# Side-chain replacements in a nanobody against YjbJ

The target was the UPF0337 protein YjbJ from Escherichia coli O157:H7.

Target sequence: MNKDEAGGNWKQFKGKVKEQWGKLTDDDMTIIEGKRDQLVGKIQERYGYQKDQAEKEVVDWETRNEYRW

Starting nanobody: QVQLVESGGGLVQPGGSLRLSCAASGFTFKSSGPKYMGWFRQAPGQGLEAVAAINYLGDLTYYADSVKGRFTISRDNSKNTLYLQMNSLRAEDTAVYYCAAARKVAGLDADDYDYWGQGTLVTVSS

The two are predicted to dock like this:
Amino acid sequence: MNKDEAGGNWKQFKGKVKEQWGKLTDDDMTIIEGKRDQLVGKIQERYGYQKDQAEKEVVDWETRNEYRW
Amino acid sequence: QVQLVESGGGLVQPGGSLRLSCAASGFTFKSSGPKYMGWFRQAPGQGLEAVAAINYLGDLTYYADSVKGRFTISRDNSKNTLYLQMNSLRAEDTAVYYCAAARKVAGLDADDYDYWGQGTLVTVSS
């Protein structure tokens, strides 16, 4: 169950996510709450990406930022 | 301070091929640069149409349906140059082609692009 905490990591990286994906709204960020699957889903929704493309974007971002969910 | 300069446009017969280049400058190559680059076009009397986009790693590409299978976007990061290989050209491909770059993740939405070149004309005519 993904009740994992959005903890201090999400609060620190939330701004970087908005910097990377400009189409994500503040409401989207609230829905995401540090949940990887929610970020992937919102990228698909806002950018019209296929799931695999959205996953690749998130993987690239995770790797570059050394972010852990 | 970002500059994009397109080249390679010209007159070509239907069924022919043409390769466009876009030389980019003003980026910090050792840190973050544009996350996406793309090609857009505008035919006489028409609105701006997306053609293709590519991310900064070159591992994600996007194409408008009208050009899939005929056009190939690519980039050479060591030269900071974007390319568009256009094959099987048709009269309806006649347009001014623009190179664009985005600081954030983008795709085929022109509104996501921050920097634009002045364009290069491609004419496909007998």

All structures and changes in binding were predicted by computation, and none was confirmed by measurement.

## Design 1: D109→E

Checked in silico, D109→E in the nanobody's CDR3 looked like a wash. The replacement lengthened the side chain and kept its negative charge. Neither version could be placed reliably on the target, and the starting nanobody remained the current lead.

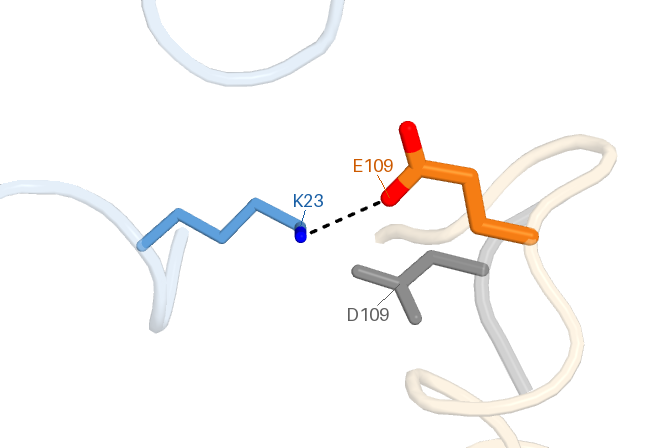
D109→E near target K23, with the old side chain gray, the new one orange and the target residue blue. In every panel, a dashed line is a polar contact in that particular model; the discussion ignores those that don't recur across predictions.

## Design 2: D59→W

D59→W in CDR2 was expected to weaken the complex. A small acid became a bulky aromatic residue, but without a dependable pose, no contact could explain the loss.

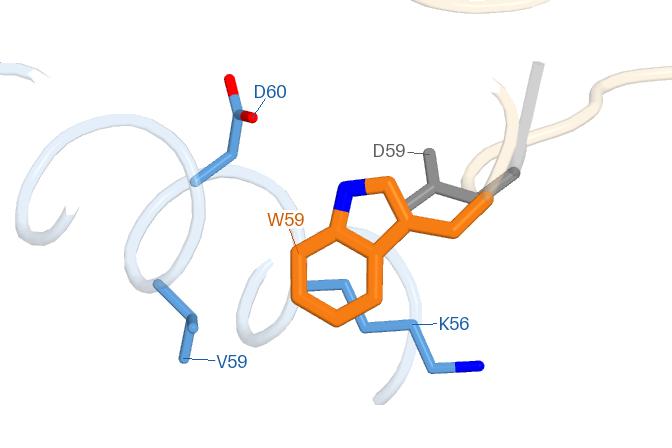
D59→W with target K56, V59 and D60.

## Design 3: Y62→M and K104→Q

In predicted binding, Y62→M with K104→Q was neither a gain nor a loss. This time a pose emerged, with M62 in CDR2 against target Y49 and Q104 in CDR3 hydrogen-bonded to the backbone of target E19 and G22. These contacts brought no evident advantage, and neither replacement was kept.

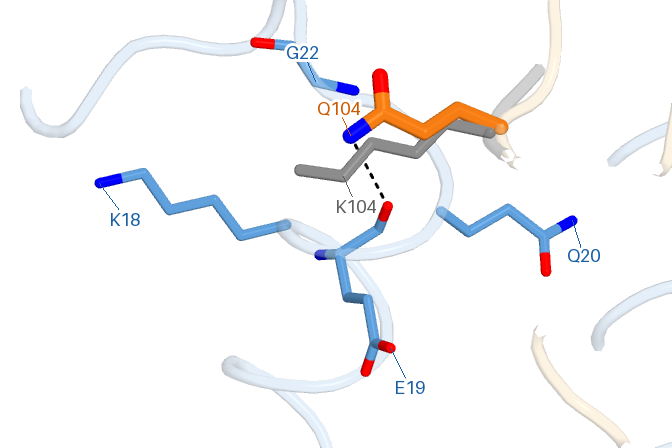
K104→Q with target K18, E19, Q20 and G22.

## Design 4: D109→W

In silico, D109→W looked like a downgrade. This CDR3 position had tolerated another acid, so the lost charge or added bulk may have mattered, though the pose stayed uncertain.

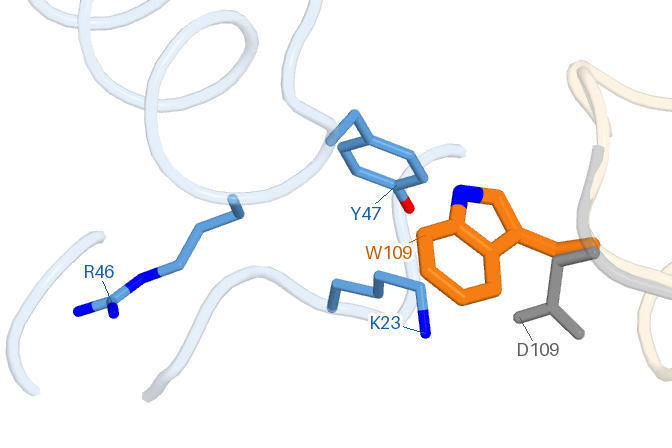
D109→W with target K23, R46 and Y47, the old binder overlaid on the new pose.

## Design 5: D59→Y

D59→Y was expected to loosen the complex, again without a reliable pose. Both tryptophan and tyrosine had now fared worse than aspartate, suggesting that large rings did not suit binder position 59.

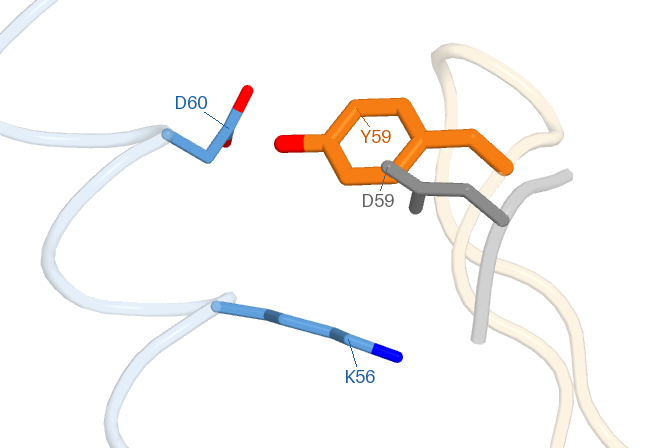
D59→Y with target K56 and D60.

## Design 6: K35→A

For modelled binding, K35→A in CDR1 was a large improvement over the current lead. The nanobody now took a well-defined pose, with A35 resting against target R64. A long, positive lysine had plausibly crowded or repelled that arginine, whereas alanine's small, neutral methyl group could sit beside it. This design became the current lead.

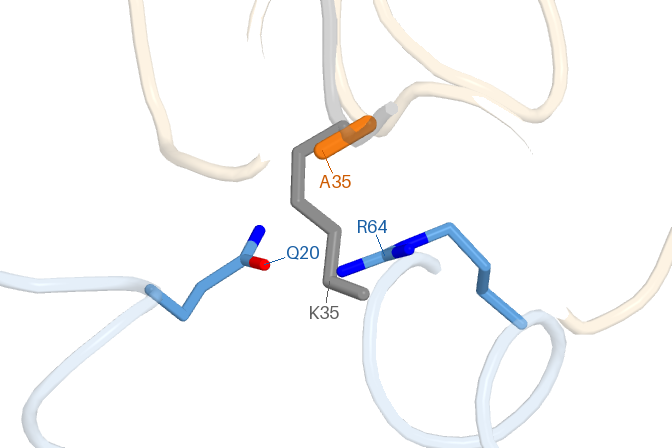
K35→A with target Q20 and R64, the old binder overlaid on the new pose.

## Design 7: G33→S

Checked computationally, G33→S in CDR1 made little difference. Either residue hydrogen-bonded to target R64 through its backbone, an interaction that needs no side chain. New contacts from binder K30, S31 and Y56 to target E66, R64 and T63, respectively, gave no net benefit, and glycine stayed.

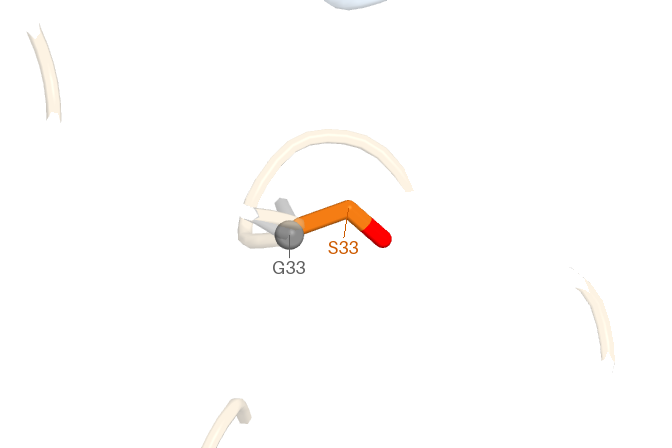
G33→S, with no target residue near enough to be drawn.

## Design 8: N55→T and K104→R

Together, N55→T and K104→R were expected to weaken the complex greatly. In CDR2, N55 had both hydrogen-bonded to and nestled against target D60, while T55 kept only the bond. R104 lay against target Q20, as lysine had.

Elsewhere, binder G33 lost its bond to target R64, and binder Y36 its packing with target E57. New hydrogen bonds from binder S31 and Y62 apparently did not compensate. Neither replacement could be blamed alone, and both were dropped.

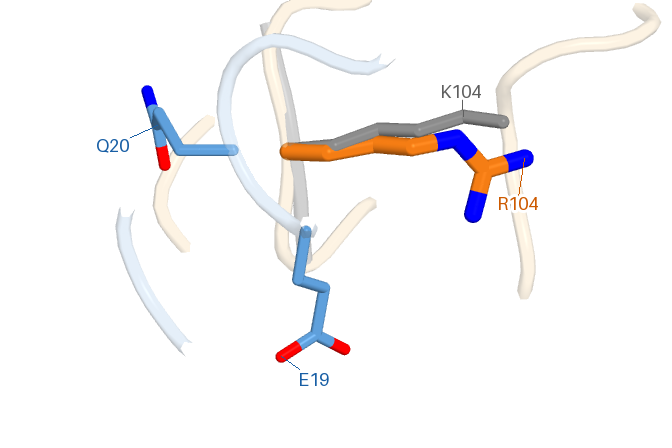
K104→R with target E19 and Q20.

## Design 9: N55→T and K104→N

In predicted binding, N55→T with K104→N was a large step backward. The current lead had touched target D60 and Q20 through these positions, but this design had no trustworthy pose. Suspicion fell on the threonine shared with design 8, whose branch near the backbone might fit poorly, although it was never tried alone.

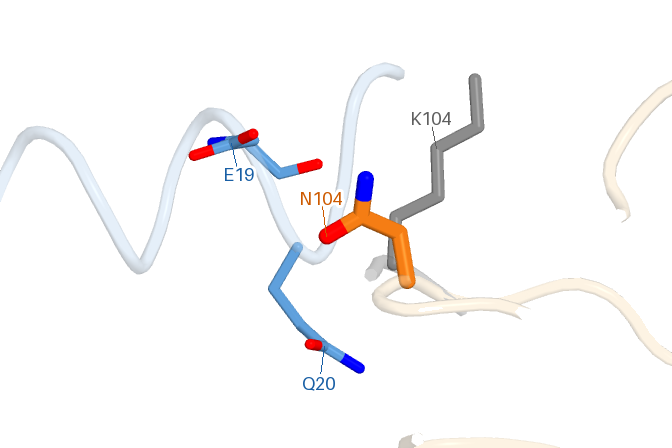
K104→N with target E19 and Q20.

## Design 10: L60→I

In silico, L60→I in CDR2 looked like an upgrade. Both residues leaned on target K56 and E57, whose side chains offer nonpolar carbon below their charged tips. Isoleucine's shape may have matched that surface better, though the unchanged partners did not explain the gain. This design became the current lead.

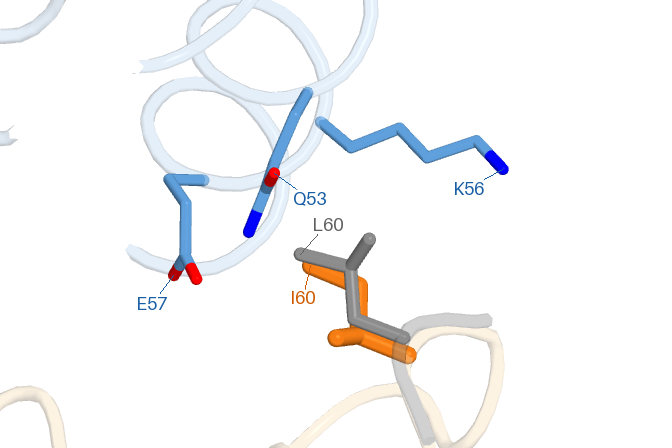
L60→I with target Q53, K56 and E57.

## Design 11: D59→S and R103→N

D59→S with R103→N was expected to strengthen the complex. Binder D59 had held a negative charge close to target D60, whereas neutral S59 only grazed target K56 and D60, probably easing repulsion. In CDR3, R103 had rested against target E19, while N103 just brushed target E19, Q20 and R64. Both replacements entered the current lead, with their separate contributions unresolved.

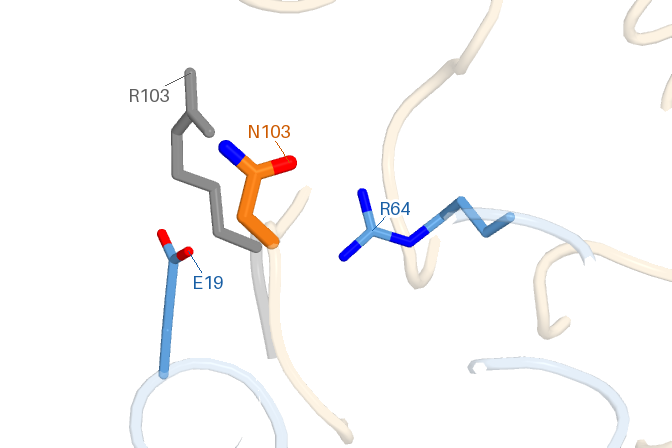
R103→N with target E19 and R64.

## Design 12: N103→R

In computed binding, the reversal N103→R neither gained nor lost ground. Arginine replaced asparagine's faint contacts with a salt bridge to target E19, whose attraction was perhaps offset by the cost of shedding water. This pointed to D59→S as the likely source of the previous gain. N103 stayed.

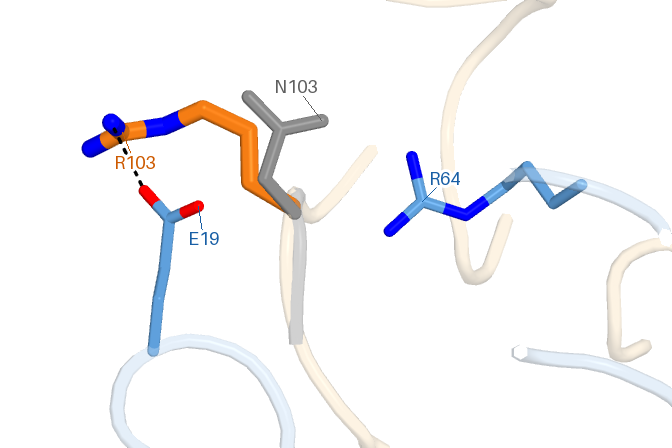
N103→R with target E19 and R64.

## Design 13: A35→K and I60→V

Modelled together, A35→K and I60→V looked like a severe downgrade. Binder A35 had touched target R64, and binder I60 target K56 and E57, but now the pose became uncertain. Design 6 made the restored lysine the likelier cause, though the smaller valine may also have cost some packing.

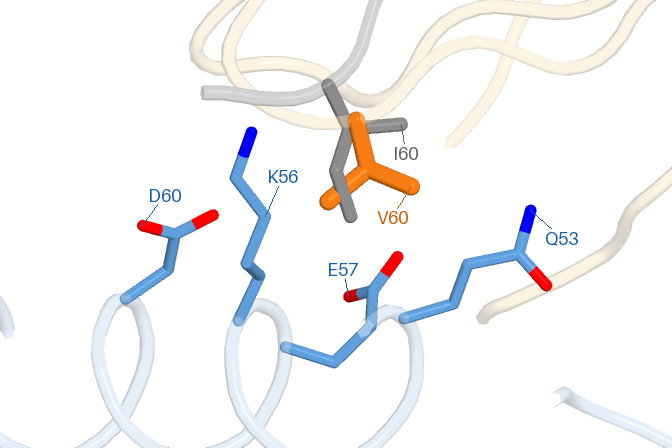
I60→V with target Q53, K56, E57 and D60.

## Design 14: N55→S

N55→S was expected to leave the complex about as strong as before. Serine kept the hydrogen bond to target D60 without asparagine's packing. Binder K30 gained a salt bridge to target E19 and, like binder S31, reached target R64, while binder V105 lost its packing with target Q20.

Because serine was tolerated, lost packing against target D60 seemed insufficient to explain the threonine designs. Branching or the replacements at binder position 104 remained possible causes. N55 was retained.

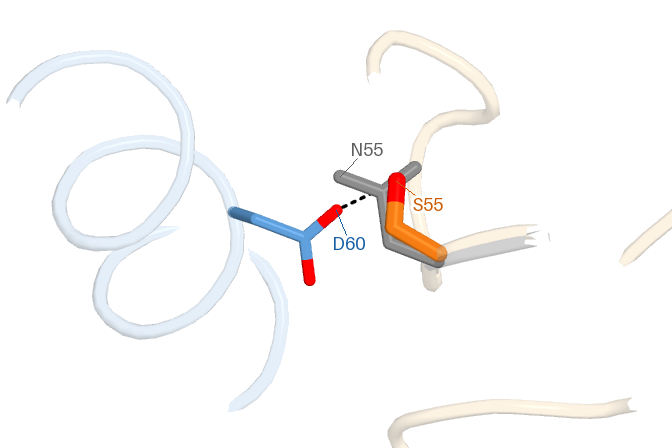
N55→S with target D60.

## Design 15: G33→S and S59→G

For predicted binding, G33→S with S59→G was a step back from the current lead. Binder S33 preserved the backbone bond to target R64, and binder S31 gained a bond to that arginine. Binder G59 still skimmed target K56 but no longer D60. Since G33→S alone had been neutral earlier, glycine at 59 was the likelier cause, perhaps by making CDR2 too flexible.

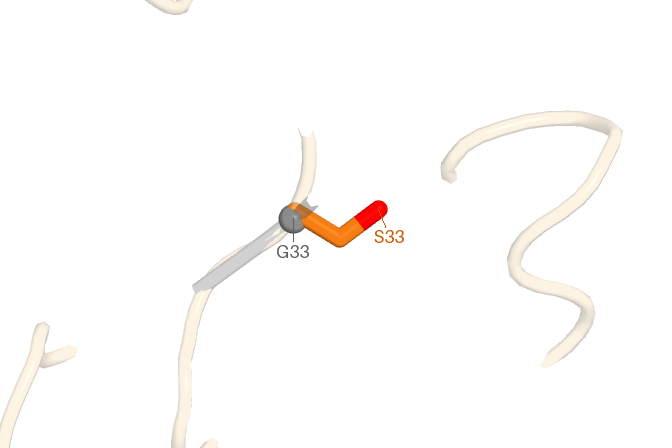
G33→S, with no target residue within drawing range.

## What the predictions favored

The best was design 11, which carried K35→A, D59→S, L60→I and R103→N and was predicted to bind far better than the start.

Final nanobody: QVQLVESGGGLVQPGGSLRLSCAASGFTFKSSGPAYMGWFRQAPGQGLEAVAAINYLGSITYYADSVKGRFTISRDNSKNTLYLQMNSLRAEDTAVYYCAAANKVAGLDADDYDYWGQGTLVTVSS

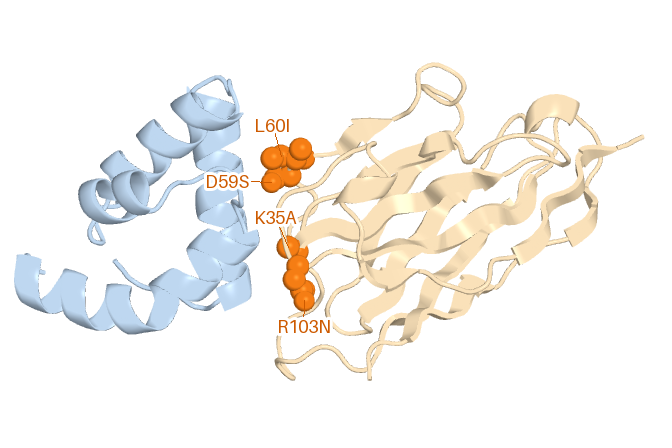
The final complex, with the target pale blue, the binder pale orange and side chains that differ from the start as orange spheres.

The confidently modelled interface lay on the target's helices. Binder S32, G33, A35 and Y56 gathered around target R64, while binder N55 and the backbones of Y56 and L57 hydrogen-bonded to target D60. Binder Y36, I60 and V105 covered target E57, and binder K104 and V105 met target Q20. Binder F29 and Y62 added contacts with target K16 and Q53, respectively.

Above all, the predictions favored small, uncharged binder residues where like charges would otherwise meet: alanine at 35 beside target R64 and, on less direct evidence, serine at 59 beside target D60. They also favored isoleucine over leucine at 60, and accepted either asparagine or serine as the hydrogen-bond donor at 55. They argued against lysine at 35, large aromatic residues and probably glycine at 59, and possibly threonine at 55. Extra contacts, even salt bridges, were not enough on their own to improve predicted binding.